# Shaping an antibody against a bacterial HMA domain-containing protein

Target, a bacterial HMA domain-containing protein: MGAEDYQILTASAMQNILVFKTNIQSEGDLHIVKQIMCAIGIEDWNVDRKDIDCVLRVVSNEFSETQMIAHVTAAGFVCEELE

Starting antibody Fv: VH: QVQLPESGPRLVKPSETLSLTCSVSGESVNNELLVWTWIRQHPGKGLEWIGNIYADGFTYYSPSLKTRLTISIDTSKNQFYLRLNSATAADTAVYYCARQVVEEEGRWYYLTGMSVWGQGTTVTVSS VL: DIVMTQSPLSLPVTPGEPASISCRSSQSLLSNNANRISDWYLQKPGQSPQLLIYLVSNRASGVPDRFSGSGSGTYFTLKISRVEAEDVGVYYCMQMFELIITFGQGTKVEIK

The predicted pose of the binder on its target:
């Protein structure tokens, strides 16, 4: 196993995770978010609706935080990016 | 100042494609926090939303129009477009383009309303 | 489909008096935040629409403080504390449901 294989494995473990505080809460809200994620091709996401901050987590190497903010807010939600 | 003049043919024959351009000045359509919108108003009637488009090319369309509708954006020309296929007399209206902004207050982002509108262009669909 | 019902459809006013316009959506479908995207627009005679209120209660830049918005759920109100002659025109409510924007039929405000 060469150095390139080690780098590939290490890079794969360091995913780009976008995290936002939101007001996404109801089952209807999740339905809308699913429609958005499906439309833009994101498969790995979740919302912790039991958290007071309703945290949205998105795994993507193709979308910026700004792009995600635009799509989420356009659906009528608010969001705050987390550092 | 941001301006959104609409342009295109004022007369369209039935069954042909209604095509309009919104030329944006004073702001870039390549801004990811802006939403570009088409609205129309039939003679003597209220406002009807047609659809919107983002800098990344994603669109959301009115369900009543979506089978005939294409909205597109050209960032190099700073324009966005409306194409409505198979026009009928029912498509006679004043067509507006408009812009919404995703704003930040403190750390929160949220969508604001259509704060900038074009002057509108009248399109008549008749033989 | 969601229907936005404005009341009244015609509103004659006397300058200096208060005015109120209501907007009711036929239902709040999939979002507990249905009232989050709720705007008011004014179309003065011969002009393009202009934004007055966004997100239920926020005045757009340059809009006088005699205009205020309120509401929640399926019911929203625009109030003008003292009507002026320049306030004539057609007022539209607007809401988003399931990524779809819908306008009310409009309320024509005119001087008695």
């Amino acid at each position: 196993m060469g150095a390139e294989d080690y780098q590939i494995l290490t890079a794969s473990a360091m995913q780009n995770i976008l995290v936002f505080k939101t007001n996404i809460q109801s089952e209807g809200d999740l339905h809308i978010v699913k429609q958005i994620m499906c439309a833009i091709g994101i498969e790995d996401w979740n919302v912790d609706r039991k958290d007071i901050d309703c945290v949205l987590r998105v795994v993507s190497n193709e979308f910026s935080e700004t792009q995600m903010i635009a799509h989420v807010t356009a659906a009528g939600f608010v969001c705050e990016e987390l550092e | 100042q941001v301006q959104l003049p609409e342009s295109g043919p004022r007369l369209v024959k039935p069954s042909e494609t209604l095509s309009l351009t919104c030329s944006v000045s004073g702001e870039s359509v390549n801004n990811e926090l802006l939403v570009w919108t088409w609205i129309r108003q039939h003679p003597g009637k209220g406002l009807e939303w047609i659809g919107n488009i983002y800098a990344d090319g994603f669109t959301y369309y009115s369900p009543s129009l979506k089978t005939r509708l294409t909205i597109s954006i050209d960032t190099s020309k700073n324009q966005f477009y409306l194409r409505l296929n198979s026009a009928t007399a029912a498509d006679t209206a004043v067509y507006y383009c408009a812009r919404q902004v995703v704003e930040e207050e403190g750390r929160w982002y949220y969508l604001t309303g259509m704060s900038v509108w074009g002057q509108g262009t009248t399109v008549t669909v008749s033989s | 489909d969601i229907v936005m019902t404005q009341s009244p459809l015609s509103l004659p006013v006397t300058p200096g008096e208060p005015a109120s316009i209501s907007c009711r959506s036929s239902q709040s479908l999939l979002s507990n935040n249905a009232n989050r995207i709720s705007d008011w627009y004014l179309q003065k005679p011969g002009q393009s629409p202009q934004l007055l209120i966004y997100l239920v209660s926020n005045r757009a830049s340059g809009v006088p403080d005699r205009f205020s918005g309120s509401g929640s759920g399926t019911y929203f109100t625009l109030k003008i504390s003292r009507v002026e002659a320049e306030d004539v025109g057609v007022y539209y409510c607007m809401q988003m449901f399931e990524l779809i924007i819908t306008f009310g039929q409009g309320t024509k405000v005119e001087i008695k």

The site spans two target helices, one carrying Ile32 and Ile36, the other running from Thr66 to Ala75, plus nearby loops and a strand around Cys79. The heavy chain meets the second helix and the strand, while the light chain covers the first helix, Ala75 and the loops near Asn23 and Gly76.

Antibody residues are marked heavy or light, and all others belong to the target. Numbering is sequential along each chain. Each mutant is compared with the template, the best design so far. All structures and effects on binding are a prediction model's presumably reasonable guesses, and none has been measured.

## 1. Light M96L

Q: Light Met96, in CDR-L3, rests against Ala74 and Ala75. What does leucine do here?

A: Predicted binding is stronger, and this mutant becomes the template. Light Leu96 keeps only the Ala75 contact, while heavy Trp108 gains a hydrogen bond to Glu80. A compact, less flexible hydrophobic side chain may suit this small alanine patch.

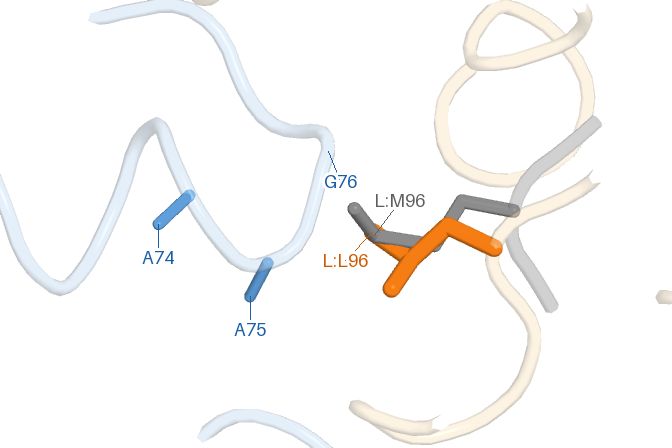
Light M96L beside target Ala74, Ala75 and Gly76, with the old side chain gray, the new one orange and the target residues blue. Each close-up shows one of several predicted models, with close polar atoms joined by dashes; the text counts only contacts that most of the models share.

## 2. Heavy D56Q + light N33D

Q: Heavy Asp56, in CDR-H2, hydrogen-bonds to His71, and light Asn33, in CDR-L1, touches Asn23. What if the first loses its charge and the second gains one?

A: The pair ranks worse. Heavy Gln56 loses the His71 bond and only grazes Gln67, and light Asp33 hardly reaches Asn23. Either loss could be responsible.

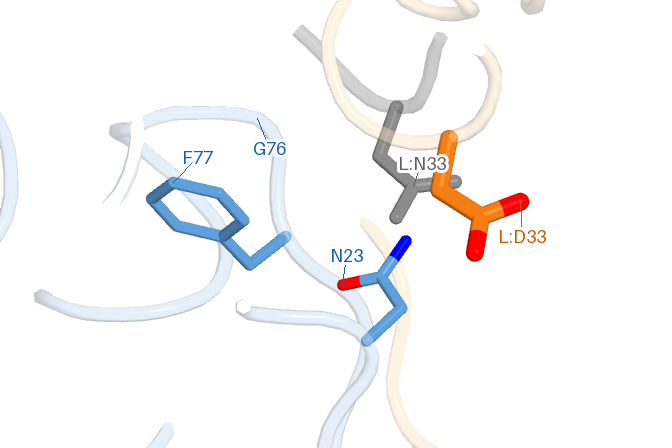
Light N33D near target Asn23, Gly76 and Phe77.

## 3. Light L30Q

Q: Light Leu30, in CDR-L1, has no consistent target contact. Does a polar glutamine matter?

A: It is predicted to be tolerated, with no clear gain, so the template stays. Light Gln30 merely brushes Ser26 and is probably too peripheral to count.

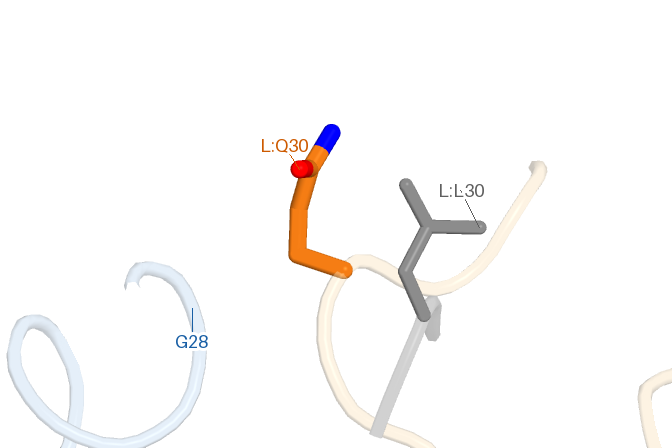
Light L30Q near target Gly28.

## 4. Light L29D + light E98D

Q: Light Leu29, in CDR-L1, makes no lasting contact, and light Glu98, in CDR-L3, skims His31, Ile32 and Gln35. How do two aspartates fare?

A: They are predicted to improve binding, and both enter the template. Light Asp98 hydrogen-bonds to Gln35, perhaps because the shorter side chain positions its carboxylate better. Light Asp29 still has no steady partner, but in the same loop light Ala34 now meets Gly28 and light Asn35 bonds to the Asn23 backbone. Neither mutation can be credited alone.

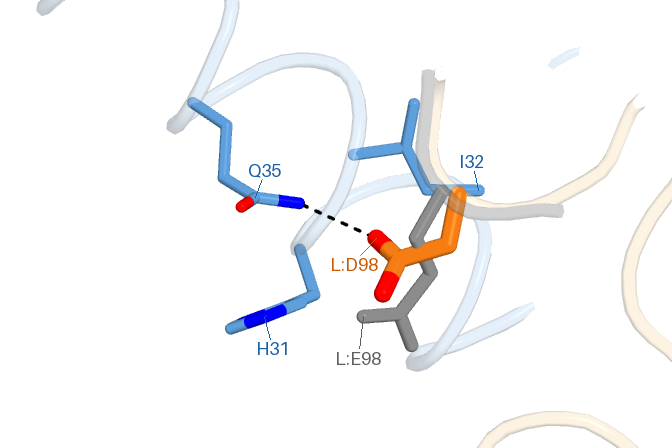
Light E98D with target His31, Ile32 and Gln35.

## 5. Heavy Y109V

Q: Heavy Tyr109, in CDR-H3, lies against Ile69 and pairs its backbone with that of Cys79. What happens with valine, a residue common in strands?

A: Predicted binding is much weaker. Heavy Val109 keeps both interactions and also touches Glu81, so its own contacts do not explain the drop. Heavy Trp108 loses its Glu80 hydrogen bond, suggesting that the tyrosine ring helps seat the loop.

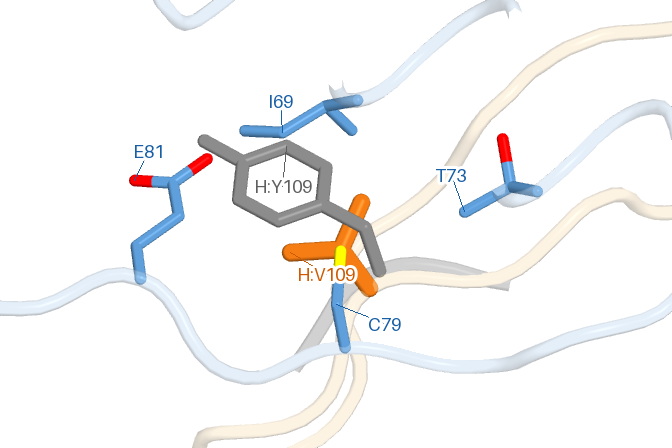
Heavy Y109V among target Ile69, Thr73, Cys79 and Glu81.

## 6. Heavy L33F + light D98A

Q: Heavy Leu33, in CDR-H1, contacts Thr66, and light Asp98 bonds to Gln35. What follows from enlarging one and trimming the other?

A: The combination is computed to be unfavorable. Heavy Phe33 adds a contact with Ile69, while light Ala98 touches Ile32 but gives up the Gln35 bond. The extra nonpolar contact may not repay that loss, though the two effects are not separated.

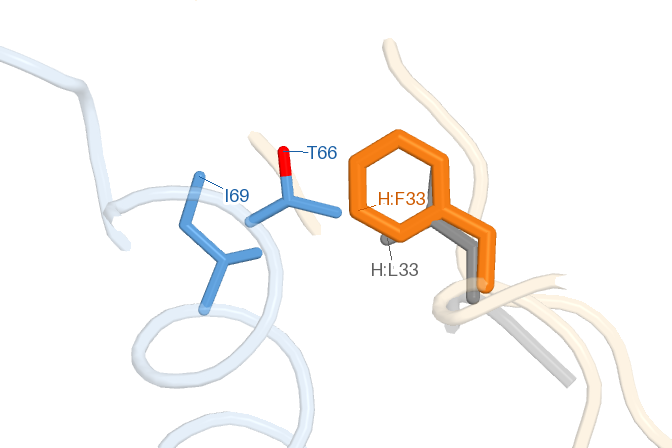
Heavy L33F beside target Thr66 and Ile69.

## 7. Light L30S

Q: Light Leu30 still has no steady partner on the target. What does a small serine change?

A: The mutant ranks about the same and is not kept. Light Ser30 makes only glancing contact with Gly28. As with glutamine, side-chain identity seems to matter little here.

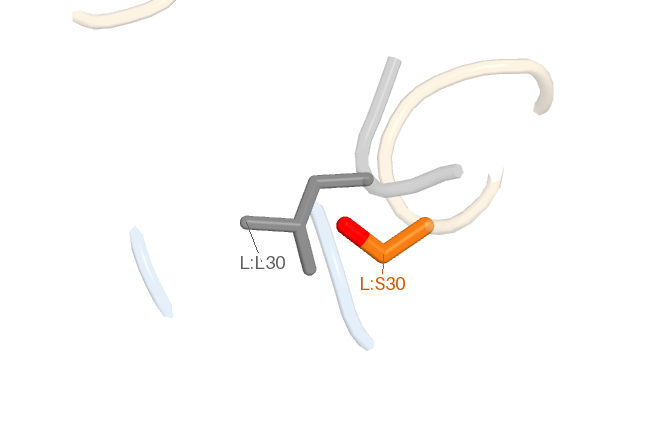
Light L30S, with no target residue close enough to be drawn.

## 8. Heavy R107Y + light A34R

Q: Heavy Arg107, in CDR-H3, forms a salt bridge with Glu80 and bonds to the Glu81 backbone, while light Ala34 sits against Gly28. What if arginine leaves one position and appears at the other?

A: This is predicted to be severely damaging. Heavy Tyr107 lies on Ala70 and His71 instead, indicating a changed pose, and light Arg34 finds no stable contact. Losing the charge pair is a plausible cause, but arginine may also be too large beside Gly28.

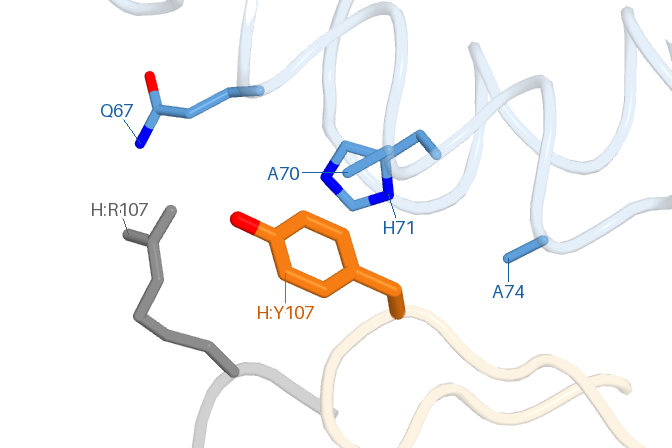
Heavy R107Y near target Gln67, Ala70, His71 and Ala74, with the old binder laid onto the new pose.

## 9. Heavy F58S + light L99V

Q: Heavy Phe58, in CDR-H2, covers Ala39, Ile40 and His71, and light Leu99, in CDR-L3, covers Ile32, Ile36 and Ala75. How do smaller residues compare?

A: They rank far worse. Heavy Ser58 scarcely reaches Ile40, Phe63 and His71, and light Val99 retains only Ile36. Both mutations withdraw nonpolar surface from largely hydrophobic patches, which probably explains their joint cost.

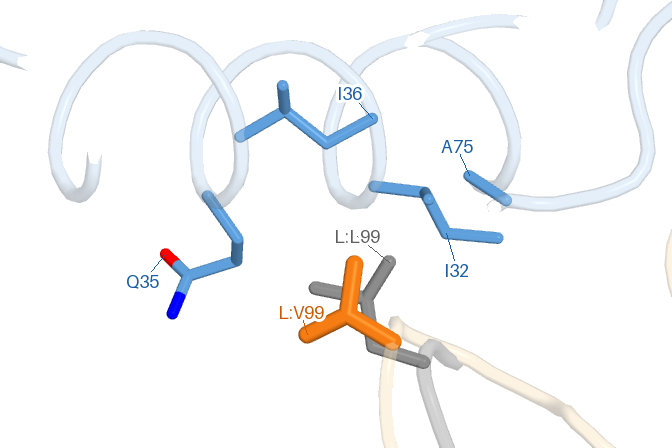
Light L99V with target Ile32, Gln35, Ile36 and Ala75.

## 10. Heavy Y109E + heavy Y110K

Q: Heavy Tyr109 meets Ile69 and Cys79, and its neighbor heavy Tyr110 leans on Val78. What do charged replacements do?

A: They are predicted to impair binding greatly. Those contacts persist, including the backbone bond, but heavy Glu109 sits close to the similarly charged Glu81. Repulsion and the loss of two aromatic rings could both contribute.

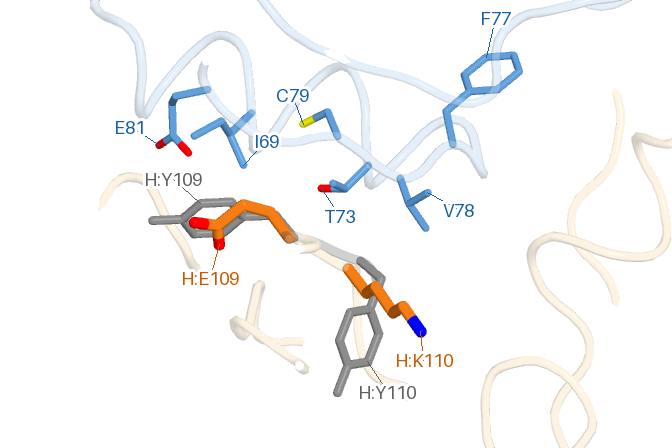
Heavy Y109E + heavy Y110K around target Ile69, Val78, Cys79 and Glu81.

## 11. Heavy D56T

Q: Heavy Asp56 hydrogen-bonds to His71. How does neutral, branched threonine behave there?

A: Predicted binding is far weaker. Heavy Thr56 touches Gln67 and makes no bond to His71, and light Asn35 loses its bonds to Asn23. Since glutamine also missed His71, a short carboxylate seems to be the preferred partner for this histidine.

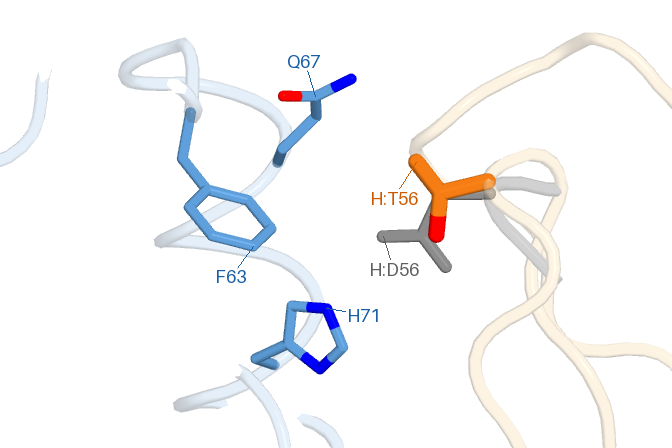
Heavy D56T beside target Phe63, Gln67 and His71.

## 12. Heavy Y109V + light D98E

Q: Heavy Tyr109 contacts Ile69 and Cys79, and light Asp98 bonds to Gln35. What happens when valine at the first accompanies the original glutamate at the second?

A: The mutant is computed to be strongly unfavorable. Heavy Val109 keeps Ile69 and the backbone pairing, while light Glu98 touches Ile32 without bonding to Gln35. Valine alone caused a large drop, so it may account for this one.

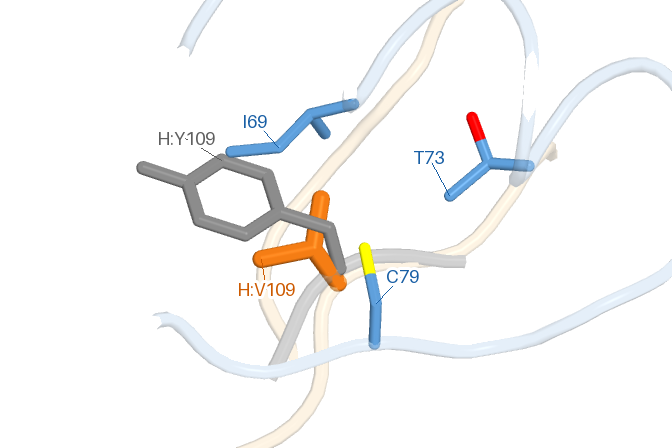
Heavy Y109V with target Ile69, Thr73 and Cys79.

## 13. Heavy E32N

Q: Heavy Glu32, in CDR-H1, lies along Thr66 and Gln67. Does a shorter, neutral asparagine make a difference?

A: Predicted binding is essentially unchanged, and the template stays. Heavy Asn32 keeps both contacts and adds a hydrogen bond to Thr66. The charge appears dispensable, and the new bond may simply replace one with water.

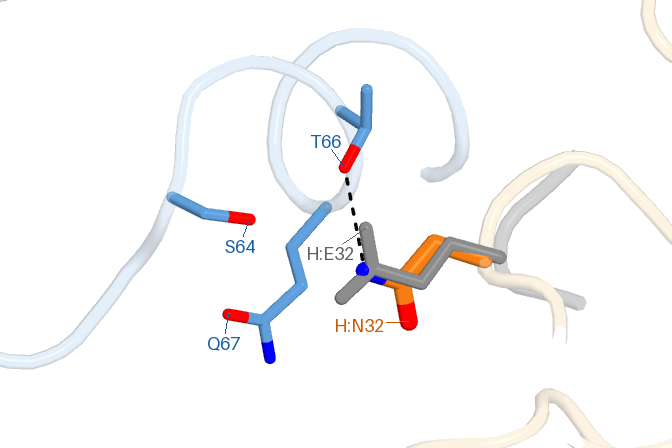
Heavy E32N near target Ser64, Thr66 and Gln67.

## 14. Heavy E32P + heavy F58Y

Q: Heavy Glu32 touches Thr66 and Gln67, and heavy Phe58 touches Ala39, Ile40 and His71. What comes of a proline and an added ring hydroxyl?

A: Together they rank worse. Both keep their contacts, and heavy Tyr58 adds Phe63, so the local contacts offer no explanation. Proline might strain its loop, or the hydroxyl might be costly to bury.

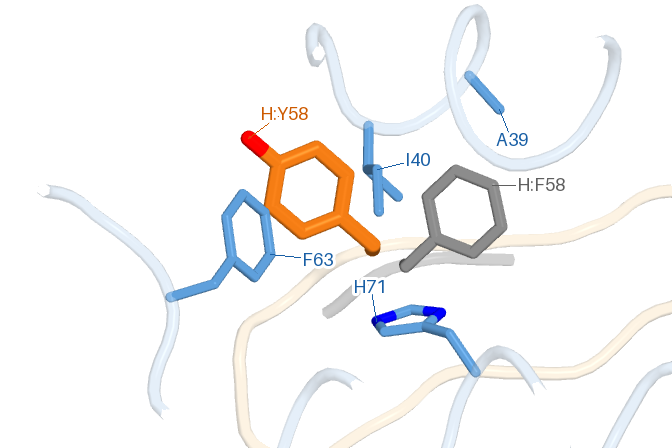
Heavy F58Y among target Ala39, Ile40, Phe63 and His71.

## 15. Light L96W

Q: Light Leu96 rests on Ala75. What does the much larger tryptophan do?

A: It is predicted to be very damaging. Light Trp96 contacts Ala74 instead, while heavy Tyr54 loses Ala74 and heavy Tyr110 loses Val78. The bulky ring probably pushes neighboring loops out of position.

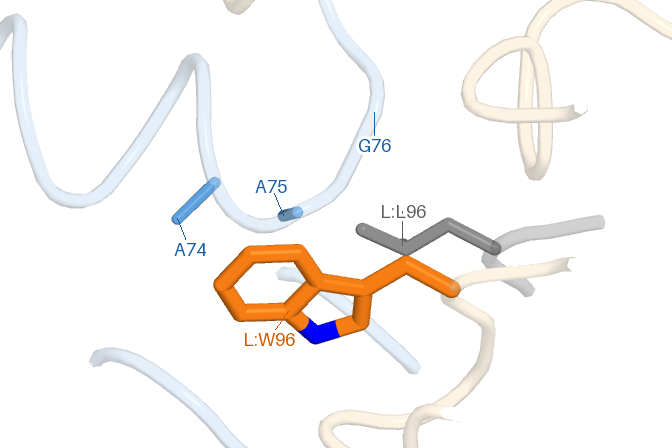
Light L96W beside target Ala74, Ala75 and Gly76.

## 16. Heavy V102T + light L96W

Q: Heavy Val102, in CDR-H3, touches Thr73, and light Leu96 touches Ala75. How does threonine at the first combine with tryptophan at the second?

A: The pair ranks far worse. Heavy Thr102 gains a hydrogen bond to Thr73, but light Trp96 again takes Ala74 from heavy Tyr54, and heavy Asp56 loses its His71 bond. Tryptophan could explain the drop, leaving threonine's own effect unknown.

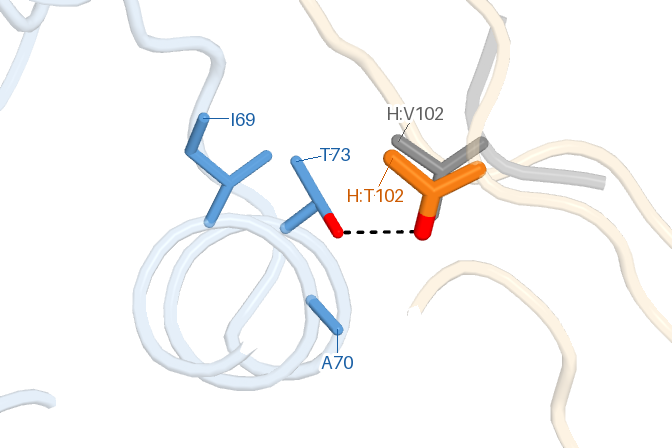
Heavy V102T near target Ile69, Ala70 and Thr73.

## 17. Light A34T

Q: Light Ala34, in CDR-L1, sits against Gly28 at the start of the first helix. What does threonine do there?

A: The mutation is predicted to be advantageous and joins the template. Light Thr34 keeps the Gly28 contact and hydrogen-bonds to Ser26. It seems small enough to fit while offering a hydroxyl to a polar neighbor.

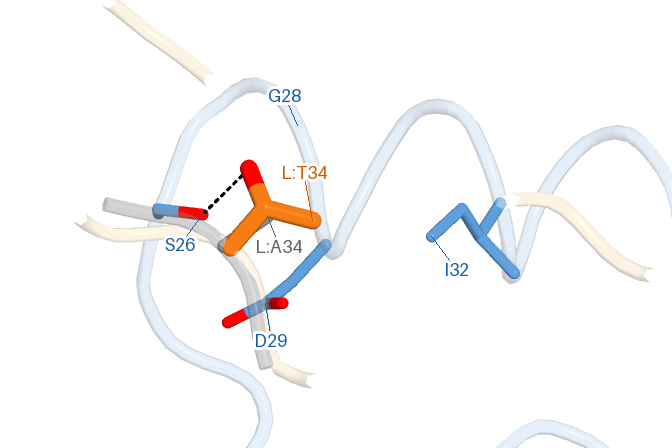
Light A34T with target Ser26, Gly28, Asp29 and Ile32.

## 18. Heavy Y109N

Q: Heavy Tyr109 still meets Ile69 and the Cys79 backbone. How does asparagine compare?

A: It is predicted to impair binding. Heavy Asn109 keeps both interactions and adds another bond to the Cys79 backbone. However, heavy Trp108 loses its Glu80 bond, as in every mutant replacing this tyrosine, again suggesting that the ring supports the loop.

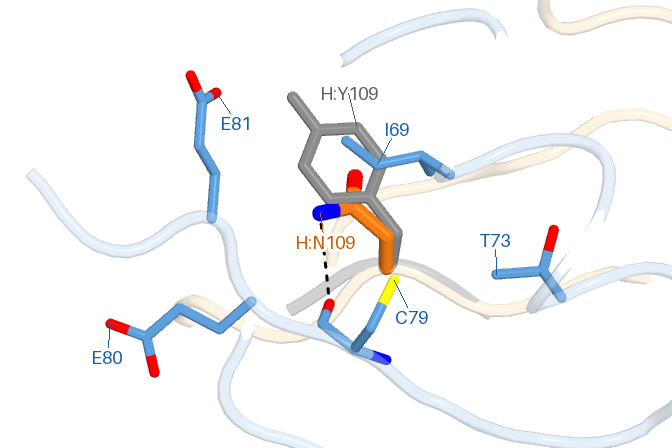
Heavy Y109N among target Ile69, Thr73, Cys79, Glu80 and Glu81.

## The final design

The best design is mutant 17, carrying light L29D + A34T + M96L + E98D and an unchanged heavy chain. It ranks far better than the start, and its interface is predicted with confidence.

Final sequences: VH: QVQLPESGPRLVKPSETLSLTCSVSGESVNNELLVWTWIRQHPGKGLEWIGNIYADGFTYYSPSLKTRLTISIDTSKNQFYLRLNSATAADTAVYYCARQVVEEEGRWYYLTGMSVWGQGTTVTVSS VL: DIVMTQSPLSLPVTPGEPASISCRSSQSDLSNNTNRISDWYLQKPGQSPQLLIYLVSNRASGVPDRFSGSGSGTYFTLKISRVEAEDVGVYYCMQLFDLIITFGQGTKVEIK

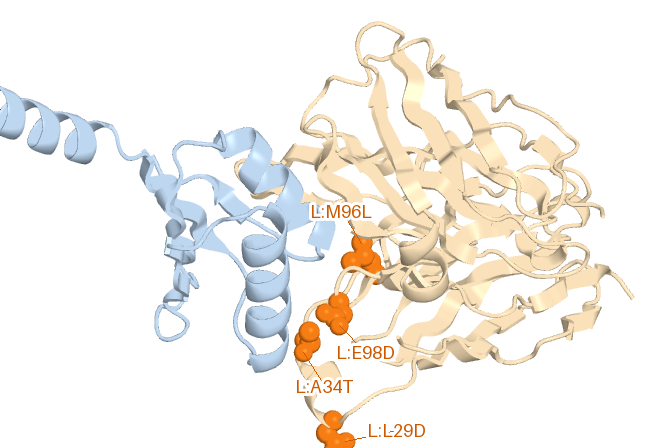
The final complex, with the target pale blue, the binder pale orange and side chains that differ from the start as orange spheres.

## What this target wants from a binder

Along the target strand, the predictions favor an aromatic CDR-H3, with heavy Tyr109 over Ile69 and backbone-paired to Cys79. Heavy Trp108 and heavy Arg107 engage Glu80, although the former was never mutated and the latter only in a pair.

On the helices, they favor heavy Asp56 for His71 and a medium-sized hydrophobic light Leu96 for Ala75. Paired mutations also support large nonpolar side chains at heavy Phe58 and light Leu99, and a short acid, light Asp98, for Gln35, adopted together with light Asp29. Near Ser26 and Gly28, small, polar light Thr34 is preferred. Light position 30 accepts glutamine or serine, and heavy position 32 accepts asparagine.

The predictions argue against tryptophan at light position 96, replacing heavy Asp56 or heavy Tyr109, and shrinking heavy Phe58 and light Leu99 together. An extra hydrogen bond is no guarantee of stronger predicted binding, especially when neighboring contacts are lost.